Side-chain changes in a nanobody against ribonuclease VapC

The target is the bacterial ribonuclease VapC: MILDTSALIAILKGEPDAKRFTDAIEAASIRRLSAATYLEVAIVADRNGNPLIALRLDEMLREAAVTIEPVTPEQARIARQAYRDFGKGSGHPARLNFGDCFGYALARATGEPLLFKGDDFSHTDLTPAISGSGRGSGEP

The starting nanobody, numbered sequentially like the target, is: QLQLVESGGGLVQAGGSLRLSCTASGSTGDMGWFRQGPGKEREFVAYISSSGGSTYYADSVKGRFTISRDNAKNTLYLQMNSLKSEDTAVYYCAALLESQLLKFVWGKGTRVTVSS

Structure prediction before any mutation:
Amino acid sequence: MILDTSALIAILKGEPDAKRFTDAIEAASIRRLSAATYLEVAIVADRNGNPLIALRLDEMLREAAVTIEPVTPEQARIARQAYRDFGKGSGHPARLNFGDCFGYALARATGEPLLFKGDDFSHTDLTPAISGSGRGSGEP
Amino acid sequence: QLQLVESGGGLVQAGGSLRLSCTASGSTGDMGWFRQGPGKEREFVAYISSSGGSTYYADSVKGRFTISRDNAKNTLYLQMNSLKSEDTAVYYCAALLESQLLKFVWGKGTRVTVSS
Repeated sequence: MILDTSALIAILKGEPDAKRFTDAIEAASIRRLSAATYLEVAIVADRNGNPLIALRLDEMLREAAVTIEPVTPEQARIARQAYRDFGKGSGHPARLNFGDCFGYALARATGEPLLFKGDDFSHTDLTPAISGSGRGSGEP
Repeated sequence: QLQLVESGGGLVQAGGSLRLSCTASGSTGDMGWFRQGPGKEREFVAYISSSGGSTYYADSVKGRFTISRDNAKNTLYLQMNSLKSEDTAVYYCAALLESQLLKFVWGKGTRVTVSS
């Protein structure tokens, strides 16, 4: 299972759906986080000006045995193609930003499902890690 | 509103010991101690998780200071041993809110002076 920024931020903020994400993380056999996604989440945590929030992020990842994966040249090439196909300015409804492309690339490189919040990744070819996060097509 | 009140500061000789307390007005998440020396920025001292199961220390205090908590009393502790003049500071308690992990509260601080 690959963790996206959107899911981790939902947990850190205590959003109403945080429990769905923590339950999915606990049930998974393998949990991976792109090093680029880790930095993005860490910047959000650090902006609060209190080191306790940054330490809480690291403690959450350790408690869940999350593996921080390096960004490889292969992943960079996958991310480049993903931004061309799904990125902002492509005309595609996914509208992935720069940060989204690293989670995408890690999921594609591993063949693992992605844990995310919102609709952007639901318009891609990735398998959602939880039901309902990637659904919306065919419903009014 | 969550409030934190520190106590236990004072004047102590180098090599001595002191115990700080921080009482919260309600339940908290993770907690920590920080300090601000004369003319310095506030710096991290110690961290403890909400359960008390995980602790972290700044390198400058490791092996000398011990953080602990009593959740039944909503109280955080800092046992300070082998005190040095460099430990002279105002010590602040901080706590994360249990329901909103990106929000925190500071205490008012308690002064510790280490004399030679």

All structures and outcomes here are computed predictions, and none has been confirmed by experiment.

The first design changes binder Phe104 to Leu, and its predicted grip on the target neither tightens nor loosens. Phe104, late in the nanobody's third binding loop (CDR3), rests against target Asn50 and Ile53. Leucine keeps the Asn50 contact and trades Ile53 for Leu52, which suggests that the aromatic ring is dispensable. The starting design remains the current lead.

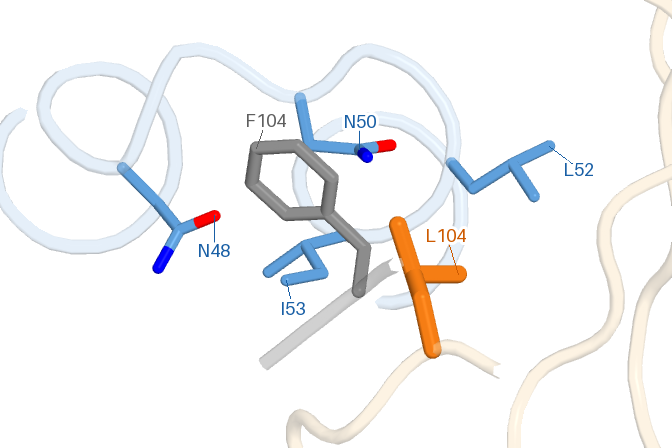
Binder Phe104 to Leu, with the old side chain in gray, the new one in orange, and target Asn48, Asn50, Leu52 and Ile53 in blue. In every panel, a dashed line is a polar contact in that particular model; only those that persist from model to model count as bonds in the text.

Within the binder, changing Leu102 to Phe decreases predicted affinity for the target. Leu102, also in CDR3, nestles among target Leu12, Lys13, Asn48 and Ile53. A rigid ring may be too broad for that space, although the variant has no reliable modelled position from which to judge. The change is dropped.

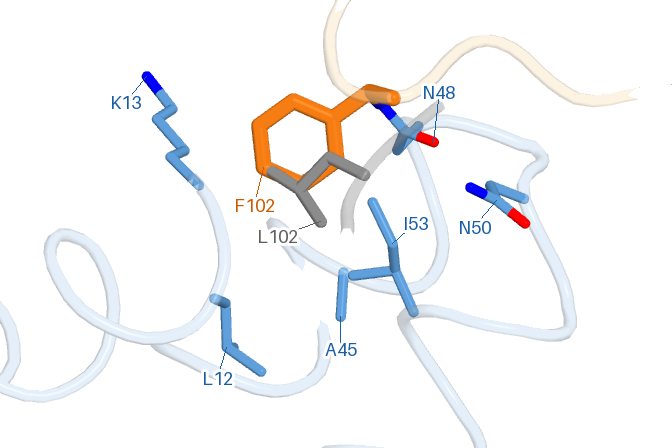
Binder Leu102 to Phe, with target Leu12, Lys13, Asn48 and Ile53.

As far as predicted binding goes, changing binder Asp30 to Ser is detrimental. Asp30, in the first binding loop (CDR1), only grazes target Leu52 and Arg56, and the serine variant cannot be placed with confidence. Losing a negative charge near the positive arginine is a plausible cause. The current lead keeps Asp30.

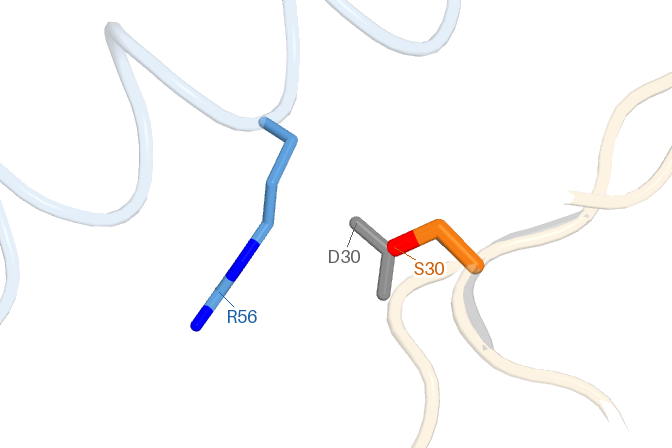
Binder Asp30 to Ser near target Arg56, with the variant superimposed on the earlier design's pose.

With binder Phe104 changed to Ser, the modelled grip on the target tightens. Where phenylalanine lies against target Asn50 and Ile53, serine makes a hydrogen bond to Asn50. Elsewhere, binder Ser54 gains a hydrogen bond to target Arg62. Since leucine at position 104 makes no appreciable difference, the benefit probably comes from offering the asparagine a small polar partner rather than from simply removing the ring. This design becomes the current lead.

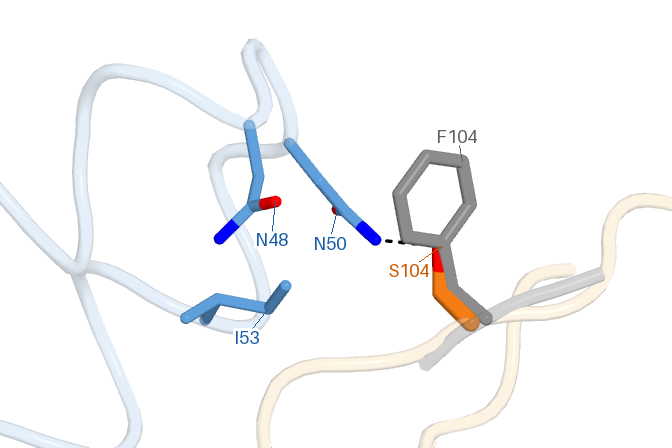
Binder Phe104 to Ser, with target Asn48, Asn50 and Ile53.

In the binder, the Leu102 to Met change increases computed affinity. Both residues form a backbone-to-backbone hydrogen bond with target Leu12 and sit against Leu12, Lys13 and Ile53, but methionine also reaches target Val44. Its longer, unbranched side chain seems to thread farther into this largely nonpolar patch, with a flexibility that phenylalanine lacks. Met102 joins Ser104 in the current lead.

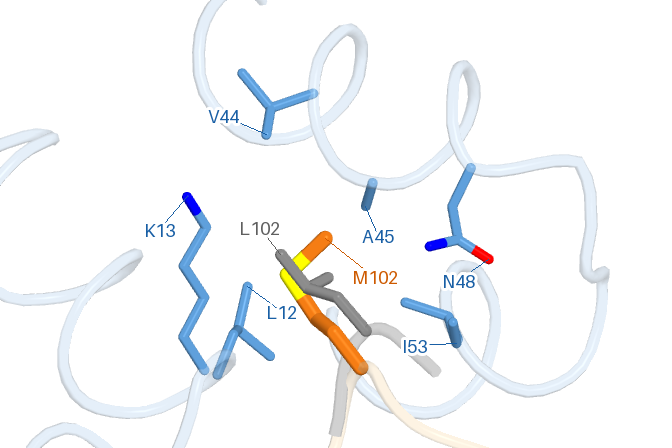
Binder Leu102 to Met, with target Leu12, Lys13, Val44 and Ile53.

For binding the target, changing binder Gln100 to Trp is predicted to be strongly detrimental. Gln100, in the middle of CDR3, brushes target Leu12, Lys13 and Gly14. Tryptophan keeps only a faint contact with Leu12, and binder Leu96 loses its contact with target Ile53. The bulky ring apparently finds little surface to cover and may disturb the rest of the loop. The change is not kept.

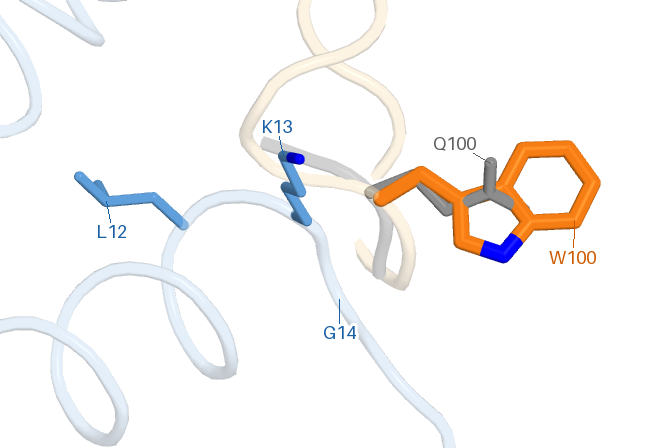
Binder Gln100 to Trp, with target Leu12, Lys13 and Gly14.

When binder Gly29 changes to Asp, the predicted grip loosens sharply. This CDR1 glycine has no consistent contact with the target, and aspartate only skims target Arg56. Binder Met102 gains a contact with target Asn48, but binder Leu96 parts from Arg56, and binder Leu101 loses its backbone hydrogen bond with target Leu12. Glycine may permit a loop shape that aspartate cannot, so that the binder sits differently. The current lead stands.

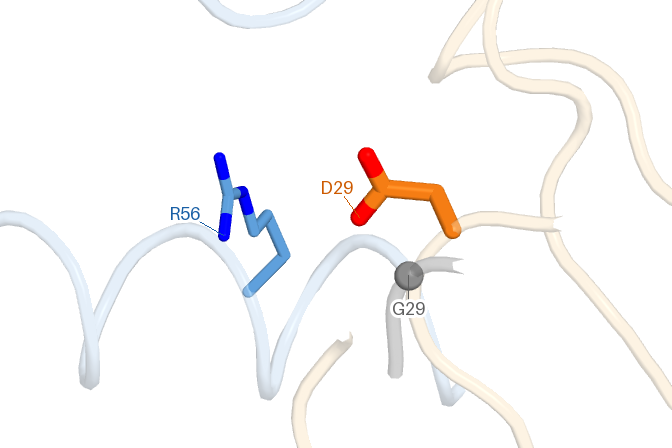
Binder Gly29 to Asp, with target Arg56.

Within the binder, changing Gln100 to Asp greatly increases predicted affinity. Glutamine's glancing contacts with target Leu12, Lys13 and Gly14 give way to an aspartate seated against Lys13. A short, negative side chain plausibly suits this lysine better than neutral glutamine or bulky tryptophan, although no salt bridge is modelled. Binder Ser104 and Trp106 also settle against target Asn50, while binder Met102 loses its backbone hydrogen bond with target Leu12. The current lead now carries Asp100, Met102 and Ser104.

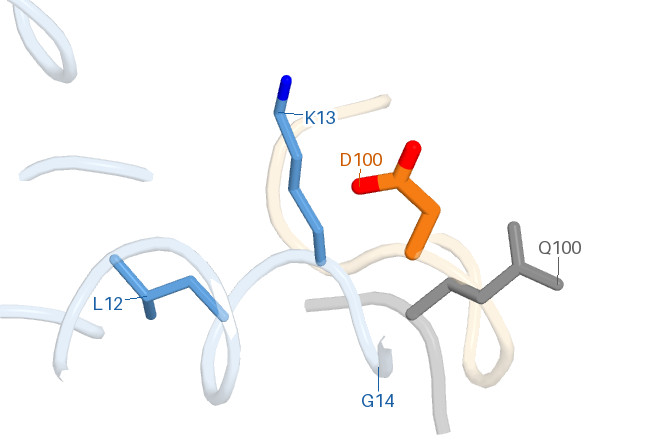
Binder Gln100 to Asp, with target Leu12, Lys13 and Gly14.

As far as modelled binding goes, changing binder Asp30 to Ser in this new lead is highly detrimental. Here Asp30 presses against target Arg56 and forms a salt bridge with it, whereas serine makes only marginal contact with target Leu52, Arg56 and Glu59. Binder Leu101 also loses its contact with Arg56. Binder Tyr47 gains contacts with Leu52 and Glu59, including a hydrogen bond to the latter, but these do not appear to make up for the charge pair. The salt bridge may explain why the same change costs more here than in the starting design. Asp30 stays.

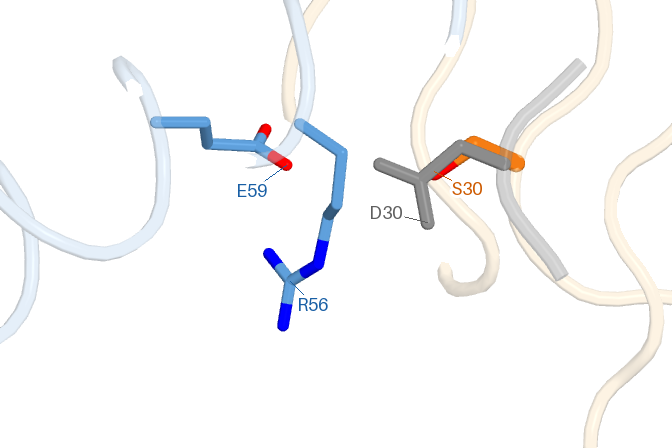
Binder Asp30 to Ser, with target Arg56 and Glu59.

With binder Met102 changed back to Leu, the computed grip loosens. Leucine still lies against target Leu12 and Lys13 but gives up methionine's contacts with Val44 and Ile53. This supports the inference that nonpolar reach matters at this position, with or without Asp100. The current lead retains methionine.

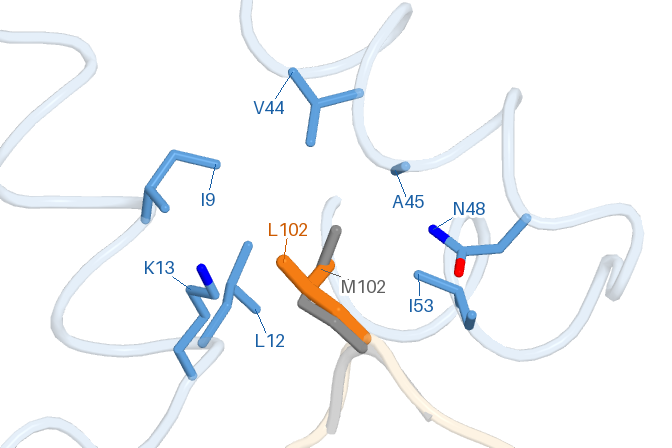
Binder Met102 to Leu, with target Leu12, Lys13, Val44 and Ile53.

In the binder, the Gly32 to Leu change greatly decreases expected affinity. Gly32 lies in the strand following CDR1 and lightly touches target Leu52. No dependable arrangement of the complex emerges for the variant, so its contacts are unknown. One reading is that glycine's lack of a side chain leaves room that Leu52 or the binder's own CDR3 needs. The change is discarded.

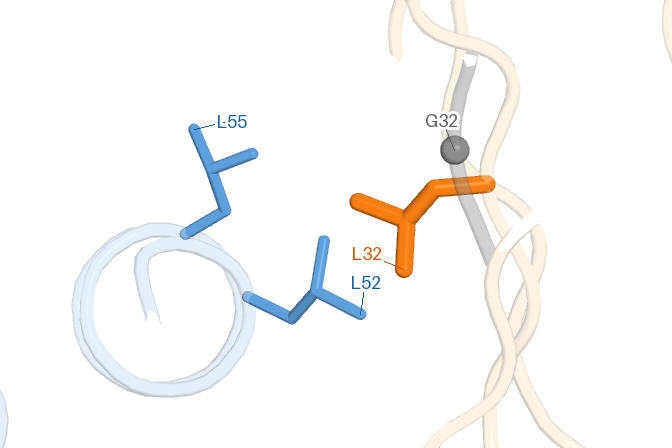
Binder Gly32 to Leu, with target Leu52 and Leu55.

For predicted binding, changing binder Lys103 to Ala is strongly detrimental. At this CDR3 position, lysine and alanine alike make only slight contact with target Ile53, although in the variant binder Leu101 no longer rests on target Arg56. The direct contacts do not explain so large an effect, and the lysine may instead help hold the loop in shape. Lys103 is retained.

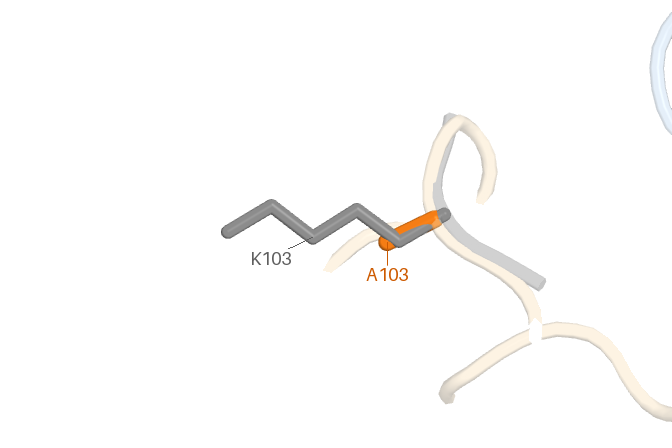
Binder Lys103 to Ala, with no target residue near enough to be drawn.

When binder Ala94 changes to Phe, the modelled grip loosens greatly. Ala94 sits at the base of CDR3, just within reach of target Asn50 and Leu52. The variant's placement on the target is uncertain, but a large ring here could crowd either those residues or the loop itself. The current lead is unchanged.

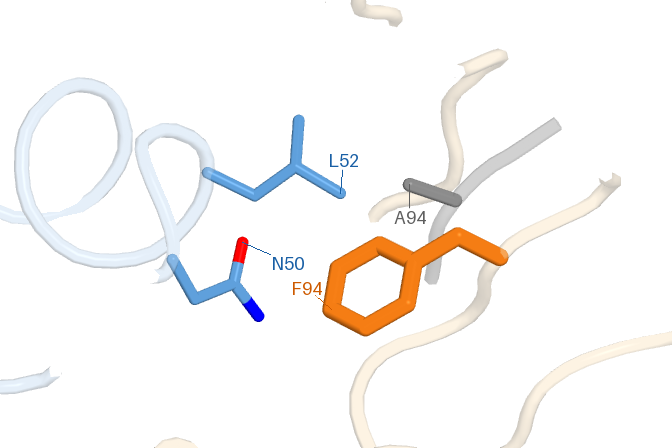
Binder Ala94 to Phe, with target Asn50 and Leu52.

Within the binder, changing Met102 to Lys sharply decreases predicted affinity. Methionine contacts target Leu12, Lys13, Val44 and Ile53, while the lysine variant yields no trustworthy model of the complex. Lysine is also long and flexible, so reach alone seems insufficient. Its positive charge would probably be costly among nonpolar side chains and beside target Lys13. Met102 stays.

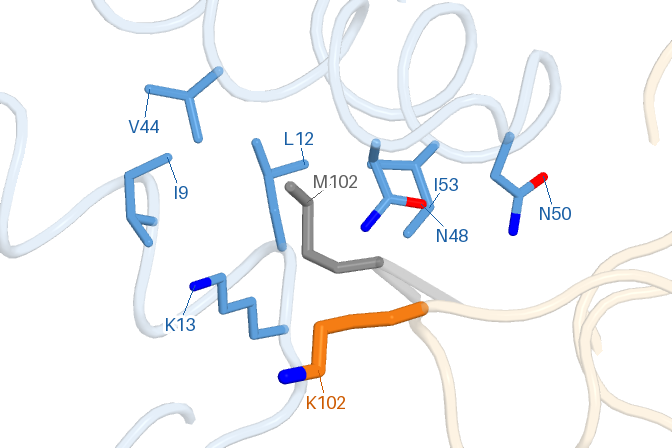
Binder Met102 to Lys, with target Leu12, Lys13, Val44 and Ile53.

As far as computed binding goes, changing binder Leu96 to Tyr is highly detrimental. Leu96, early in CDR3, fits against Leu52, Ile53 and Arg56 on a target helix. The variant cannot be positioned reliably, perhaps because a larger ring with a polar tip does not fit where leucine does. The change is set aside.

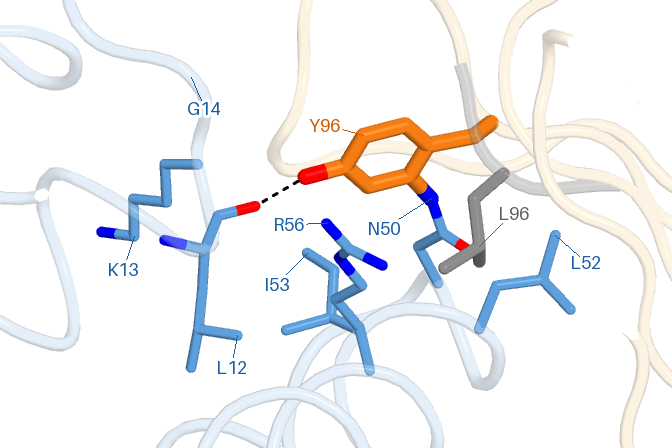
Binder Leu96 to Tyr, with nearby target residues including Leu52, Ile53 and Arg56.

The best design overall combines Gln100 to Asp, Leu102 to Met and Phe104 to Ser. It has a confidently modelled interface and is predicted to bind far better than the starting nanobody.

Its sequence is: QLQLVESGGGLVQAGGSLRLSCTASGSTGDMGWFRQGPGKEREFVAYISSSGGSTYYADSVKGRFTISRDNAKNTLYLQMNSLKSEDTAVYYCAALLESDLMKSVWGKGTRVTVSS

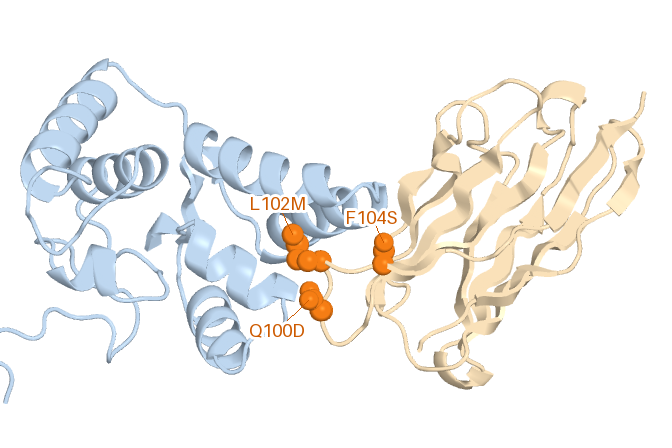
The whole final complex, with the target in pale blue, the binder in pale orange, and the changed side chains Asp100, Met102 and Ser104 as orange spheres.

Against this target, the predictions favor a nonpolar centre with well-matched polar residues around it. Binder Phe34 covers target Pro51 and Leu52, binder Phe44 and Tyr47 cover target Leu55, and binder Leu96 meets target Leu52, Ile53 and Arg56. Binder Leu101 lies against target Leu12 and Arg56 and forms a backbone hydrogen bond with Leu12. Position 102 does best with a long, flexible, uncharged side chain, methionine, which reaches target Val44.

Around that centre, the predictions favor aspartate at binder position 30 to pair with target Arg56, aspartate at 100 beside target Lys13, and serine at 104 to hydrogen-bond with target Asn50, on which binder Trp106 also rests. Binder Ser54 and Tyr56 add hydrogen bonds to target Glu59 and Arg62, although no design tests alternatives there or at positions 34, 44, 47, 101 and 106.

The predictions disfavor aromatic bulk at binder positions 94, 96, 100 and 102, a positive charge at 102, and loss of the negative charge at 30. They also favor keeping binder Gly29, Gly32 and Lys103, which make little or no contact with the target and yet are costly to change in the ways tried.